# Reshaping a minibinder for a protein-tyrosine-phosphatase

The target is a protein-tyrosine-phosphatase from Pseudomonadota: MKTPFRILCVCMSNVCRSPTAEAILHQLIEQNGLADRIEVCSAGTHGYRVGEACDSNSQRVARVKGYDLSQIRARRIGWQDLDYFDLILAMDRTNLYNLRRMATEEQLMRIRLVMDYARRFTEDEVPDPYLTLGGRFELVLDMIEDAVSGLVDELTRQLEPATSKTFESQKWIPQR

The starting minibinder is: SPLTEEEREDIEEEMEDLLDKAEEKSKNKGLSEEDIDQLIDDFAEEIKKENPGISPKEIDKIIYKVIKKLEEIMDKNQ

Co-folded model of the target and the binder:
């Protein structure tokens, strides 16, 4: 069996947005029968919260929707991650800026904003919930859910066995 | 925990000191991307040490502000 397609979700501190994306991705991957073919992790661009559990508000809103963040611990992205992961998903443009400072031109081709895969939301960034008041944790989850669902739909389509079809892709996915 | 006014003033002074040093080094070609990452991490650790009751939300707000201001410094000095 081939090595799995590896996805890394990235935000600033790895306690809110990127763990939420990891947990949703993991659940959708299992529901689509892709657990042997796709691996998902998360990390932060900065290390000042390494080892911490996910934010309690993020855990609460995720749990209401059936997603479990309880086992994810914050970690900082390392330079080896840029080679190990096939697709790296930034939550906002500040995350993307910080990733671009680490990456070669080739590695940059694997880094995308997660909202590039969104189907309902037109925003291109997932807002930091600490910058918004009231309800923003639920909105952040809804935006990530939309984006990750769109990504999984695209991955599922591209991983289906070809039987005599012309290949067609509607969203960019890095090739292995 | 909410920061007191005095604590906020102290943090602002430390931030300004960091940004002044970063700008001076950036102009003199002494500031690498790795240096920037280390400055942010060191600042965050110092703030946590000096303010042991600081909430995670408060430190995230402070660090985000530092990141945005460092982006401005790097863009200005390119």
């Amino acid at each position: 069996m081939k090595t799995p397609f590896r996805i890394l979700c990235v935000c600033m501190s790895n306690v809110c947005r990127s763990p939420t994306a990891e947990a949703i991705l993991h659940q959708l991957i299992e529901q689509n029968g892709l657990a042997d073919r796709i691996e998902v992790c998360s990390a932060g661009t900065h290390g000042y919260r390494v080892g911490e559990a996910c934010d309690s508000n993020s855990q609460r809103v995720a749990r209401v929707k059936g997603y479990d963040l309880s086992q994810i611990r914050a970690r900082r992205i390392g330079w080896q991650d840029l080679d190990y992961f096939d697709l790296i998903l930034a939550m906002d443009r500040t995350n993307l800026y910080n990733l671009r400072r680490m990456a070669t031109e080739e590695q940059l081709m694997r880094i995308r904003l997660v909202m590039d895969y969104a189907r309902r939301f037109t925003e291109d960034e997932v807002p930091d919930p600490y910058l918004t008041l009231g309800g923003r944790f639920e909105l952040v989850l809804d935006m990530i859910e939309d984006a990750v669902s769109g990504l999984v739909d695209e991955l599922t389509r591209q991983l289906e066995p070809a039987t005599s079809k012309t290949f067609e892709s509607q969203k960019w996915i890095p090739q292995r | 925990s909410p920061l007191t006014e005095e604590e906020r003033e102290d943090i602002e002074e430390e931030m300004e000191d960091l940004l002044d040093k970063a700008e001076e080094k950036s102009k003199n070609k002494g500031l690498s991307e790795e240096d920037i990452d280390q400055l942010i991490d060191d600042f965050a650790e110092e703030i946590k040490k000096e303010n042991p009751g600081i909430s995670p939300k408060e430190i995230d707000k402070i660090i985000y502000k530092v990141i945005k201001k460092l982006e401005e410094i790097m863009d200005k000095n390119q």

All structures and binding outcomes here are computed predictions, and none has been measured.

## 1. What does A44T/K48A do?

Both swaps sit in the binder's second helix. The starting design has no reliable placement on the target, so neither old residue has known partners. The variant ranks lower and remains just as hard to place, leaving no contacts to explain the drop.

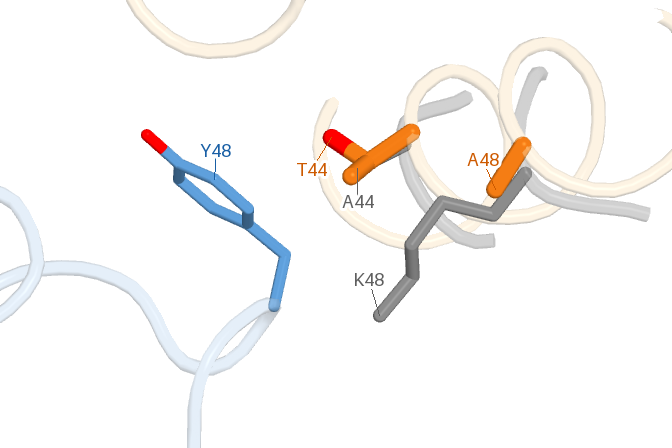
A44T/K48A near target Y48, with old side chains in gray, new ones in orange and target residues in blue. These views use one predicted model apiece and draw its polar contacts as dashes; the description keeps to bonds found in a majority of the models.

## 2. How does I63L/K68Q fare?

These third-helix residues also lack assignable contacts. By the model, the variant is less likely to bind. One swap rearranges a hydrophobic side chain and the other removes a positive charge, but with the pose still uncertain, neither can be singled out.

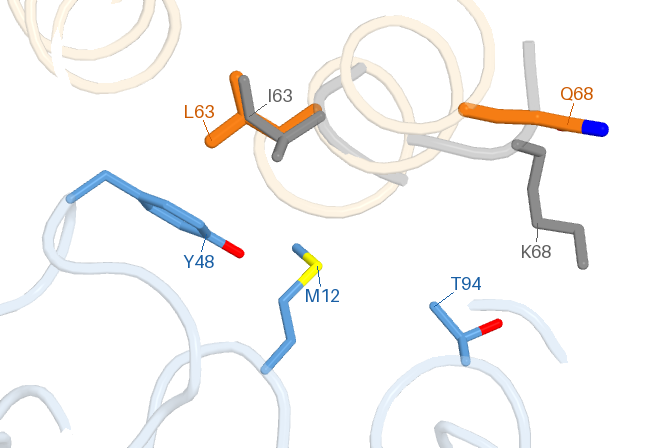
I63L/K68Q with target M12, Y48 and T94.

## 3. What about K57R/D60G?

K57 and D60, again without known partners, lie early in the third helix. This pair ranks lower, and its placement stays unresolved. Glycine tends to destabilize helices, which could contribute, though the effects of the swaps cannot be separated here.

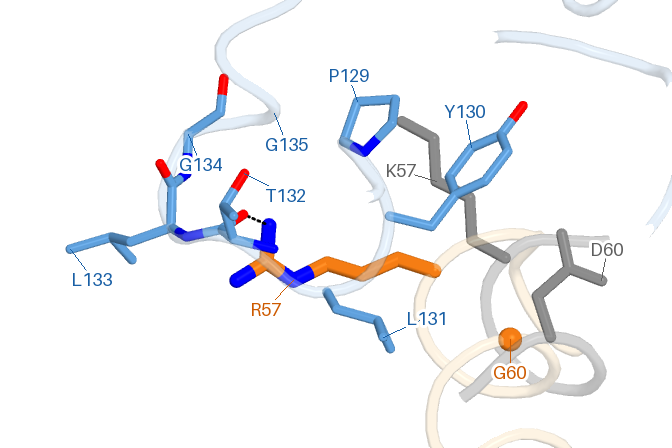
K57R/D60G beside the target stretch from P129 to G135.

## 4. Does I59L make a difference?

I59 is another third-helix residue with no established contact. Replacing it with its isomer leucine leaves the ranking essentially unchanged. No dependable pose emerges, and the starting sequence remains the working design.

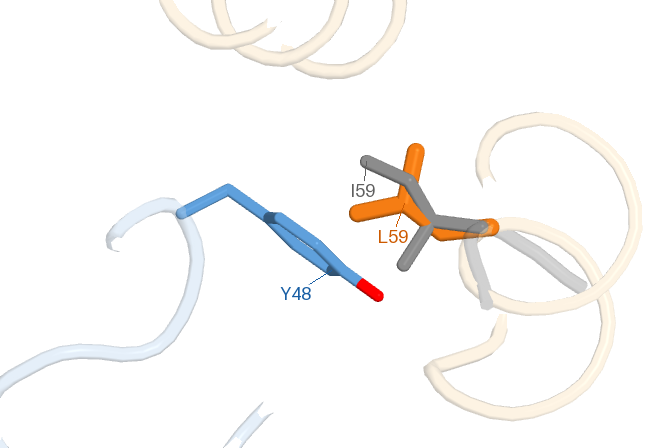
I59L near target Y48.

## 5. What happens with D17K/M74L?

D17 is in the first helix and M74 late in the third, both with unknown partners. The variant ranks higher and becomes the working design.

The model now places the binder with confidence. L74 rests against target Y97 and R101, while K17 makes no consistent contact. Leucine may suit the aromatic ring and the arginine's hydrocarbon stem, but the charge reversal at 17 could also help indirectly.

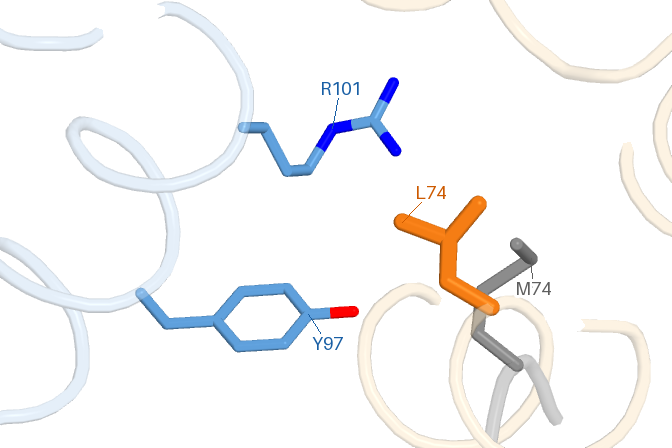
M74L with target Y97 and R101.

## 6. What does K57R do on its own?

In the working design, K57 lies against target Y130. With arginine there, the binder is predicted to bind more tightly, so the swap stays.

R57 touches the same tyrosine, so the contacts alone do not explain the gain. Its broad, flat guanidinium group may fit an aromatic neighbor better. The earlier drop with K57R could reflect D60G or the different background.

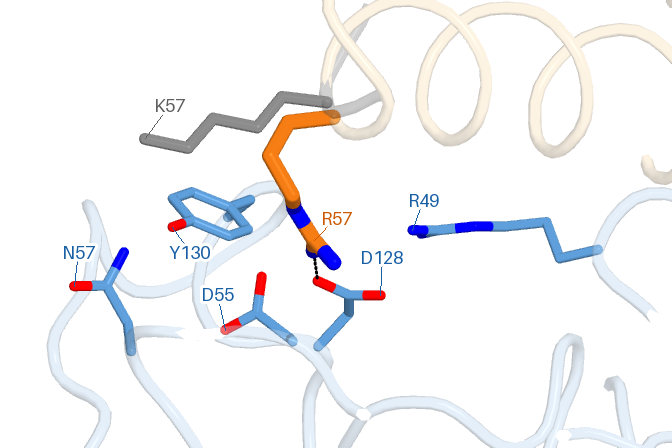
K57R with target R49, D55, N57, D128 and Y130.

## 7. How does the same swap play out as K48R?

Binder K48, in the second helix, only grazes target Y48 and E52. The ranking hardly moves, and the lysine is retained.

R48 forms a hydrogen bond to the Y48 backbone and a salt bridge with E52. Meanwhile, binder E33 loses its salt bridge to target R76, so gains and losses may cancel.

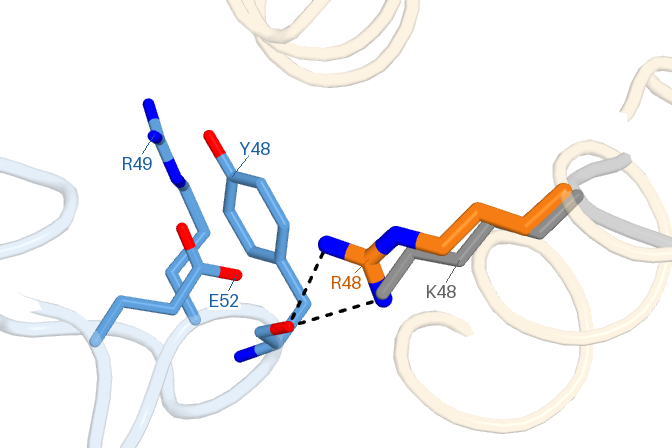
K48R with target Y48, R49 and E52.

## 8. What comes of D41V/P56S?

D41 in the second helix brushes target G47 and Y48, and P56 in the third just reaches target R49. The model finds this variant far more likely to bind, and both swaps carry forward.

V41 nestles against G47 and Y48, plausibly a better home for a nonpolar group than for a charge. S56 hydrogen-bonds to R49. Elsewhere, binder E34 gains a hydrogen bond to target W79, and binder D37 engages target H46 and the G47 backbone, although the E33 bridge to R76 disappears. The helix seems better seated, but the swaps share the credit.

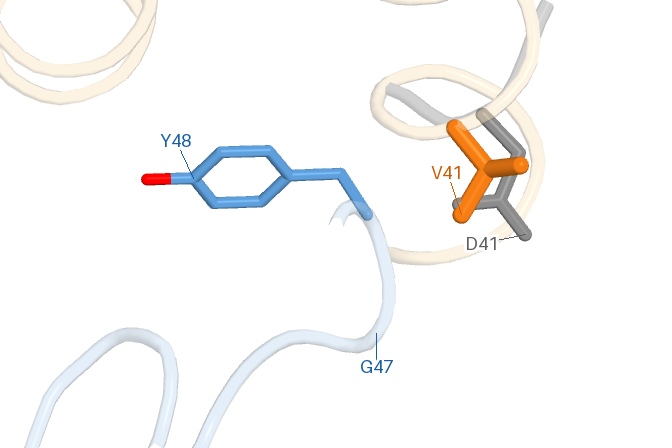
D41V with target G47 and Y48.

## 9. Where does E34D/G53H/I59L lead?

E34 touches and hydrogen-bonds to target W79, G53 sits in a binder loop without a lasting target contact, and I59 leans on target Y48. The trio ranks higher and joins the working design.

D34 keeps the W79 interactions and adds a salt bridge with target R76, perhaps because the shorter side chain positions its charge better. H53 finds no regular partner, and L59 stays on Y48. Binder E33 and S56 gain backbone hydrogen bonds with target R76 and R49, respectively, and S56 also meets target Y130. No swap is isolated here.

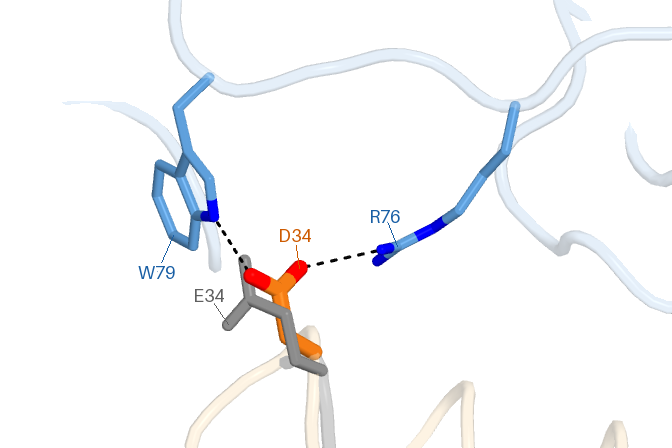
E34D with target R76 and W79.

## 10. What is the effect of D37T/R57V?

Binder D37 touches target H46, salt-bridges R76 and hydrogen-bonds to the G47 backbone. Binder R57 lies along target Y130 and hydrogen-bonds to the backbone of Y130 and T132. Predicted binding is much weaker, and the variant is dropped.

The model can no longer place the binder reliably. Threonine lacks aspartate's charge, and valine lacks arginine's reach and side-chain hydrogen bonding, so the binder probably loses anchoring on both contacting helices.

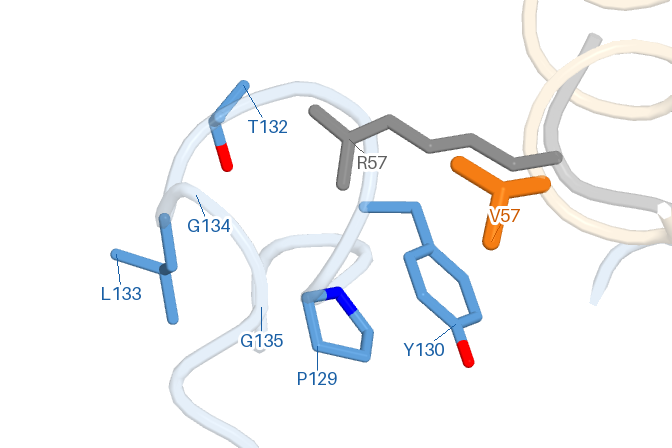
R57V with target P129, Y130 and T132 through G135.

## 11. How does K61Q/E71S compare?

Along the third helix, K61 contacts target L131 and E71 contacts target Y97. This variant is more likely to bind, by the model, and takes over as the working design.

Q61 stays against L131 and adds a hydrogen bond to the target's Y130 backbone. S71 still touches Y97, while binder K68 loses a hydrogen bond to target T94. A neutral amide may suit this partly hydrophobic spot, though the serine could contribute too.

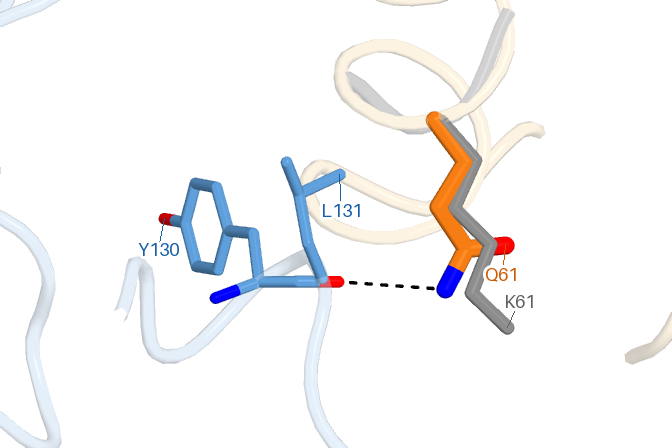
K61Q with target Y130 and L131.

## 12. What does D37N/R57F change?

D37 still engages target H46, G47 and R76, while R57 touches target Y130 and now hydrogen-bonds to the P129 and T132 backbone. The variant ranks lower and is set aside.

N37 keeps the G47 hydrogen bond and touches R76, but loses the salt bridge and the H46 contact. F57 meets Y130 and target F137 without the backbone bonds. Binder I40 gains contact with target H46 and Y48 as V41 leaves Y48. The added packing apparently cannot replace the polar interactions, though either swap might be responsible.

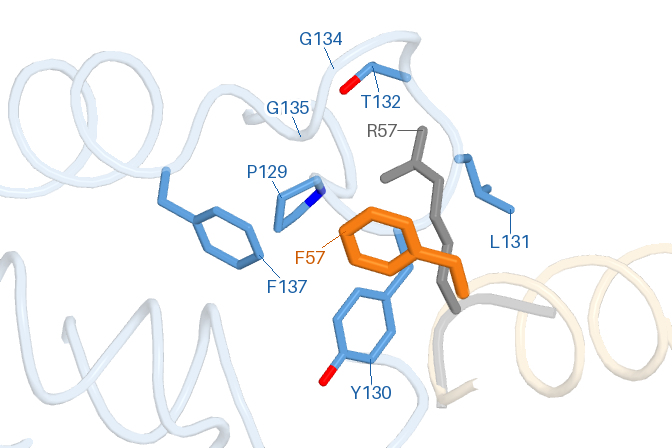
R57F with target P129 through T132, G134, G135 and F137.

## 13. What follows from E33L/S71M?

E33, in the second helix, sits against target W79, R101 and M102 and salt-bridges R101. S71 touches target Y97. The ranking is about level, so neither swap is adopted.

L33 keeps the same neighbors without the bridge, and M71 meets R101 instead of Y97. Binder I40 picks up target Y48, binder K48 bridges to target E52, and binder Y64 leaves target T94. These shifts may offset one another.

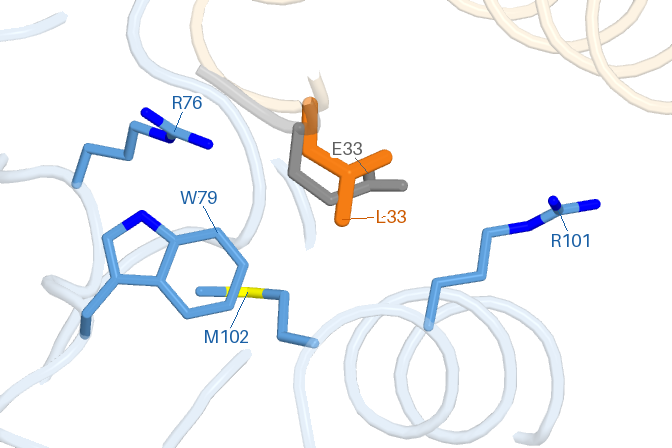
E33L with target R76, W79, R101 and M102.

## 14. And S71M by itself?

The serine's partner is target Y97. Methionine makes no appreciable difference to predicted binding, and serine stays. M71 touches the same ring, suggesting that extra hydrophobic bulk adds little here.

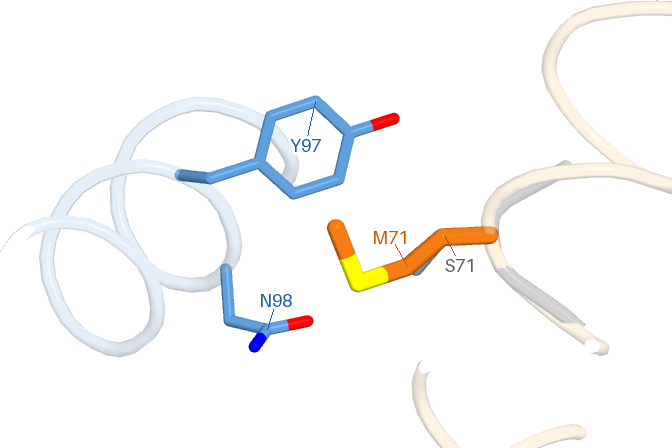
S71M with target Y97 and N98.

## 15. Does K69R/E72K matter?

Neither third-helix residue maintains contact with the target. The variant ranks about the same and is not kept. R69 and K72 also lack steady partners, which probably explains why even a charge reversal goes unnoticed.

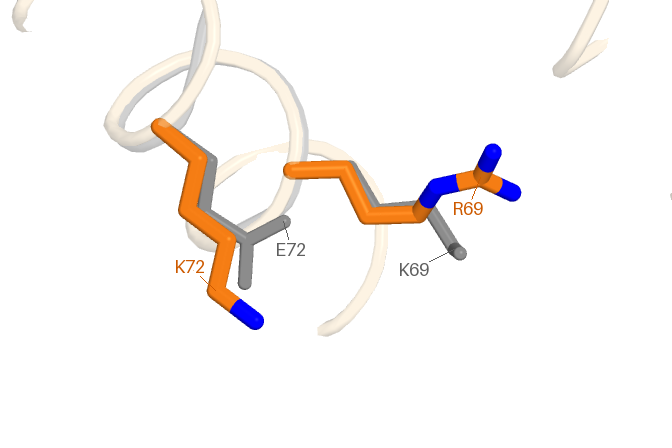
K69R/E72K, with no target residue near enough to be drawn.

## What the predictions favor

The best design comes from variant 11 and ranks far above the start, with a confidently modelled interface. It carries D17K/E34D/D41V/G53H/P56S/K57R/I59L/K61Q/E71S/M74L.

Its sequence is: SPLTEEEREDIEEEMEKLLDKAEEKSKNKGLSEDDIDQLIVDFAEEIKKENPHISSRELDQIIYKVIKKLSEILDKNQ

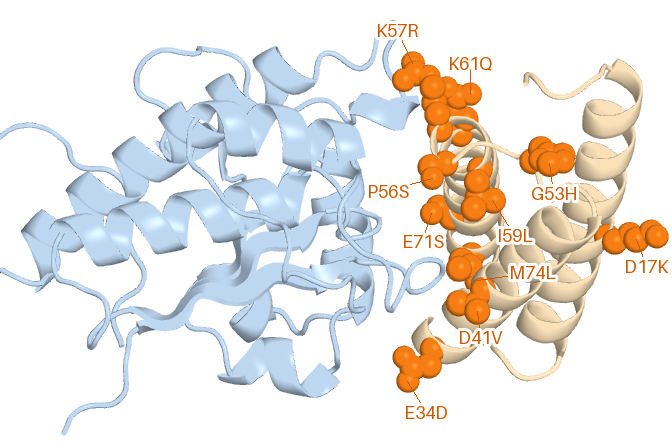
The final complex, with the target in pale blue, the binder in pale orange and changed side chains as orange spheres.

The predictions favor a nonpolar center. Binder V41, A44, L59 and I63 surround target Y48, while binder Y64 and I67 cover target M12. Binder L74 lies against target R101.

Around that center, the model favors acids facing the target's arginines: D34 and D37 at R76, D60 at R49, and E33 and D75 at R101. The E33 charge may be dispensable, and D60 also sits near the like-charged target D128. Hydrogen bonding completes the interface, with binder S56 at target R49, and R57 and Q61 reaching the target backbone between P129 and T132.

The clearest thing to avoid is giving up the acid at 37 together with the arginine at 57. Glycine at 60 also looks doubtful, though it was tried only in a pair with no settled pose. Arginine at 48, bulk at 71 and the charged swaps at 69 and 72 bring no predicted benefit.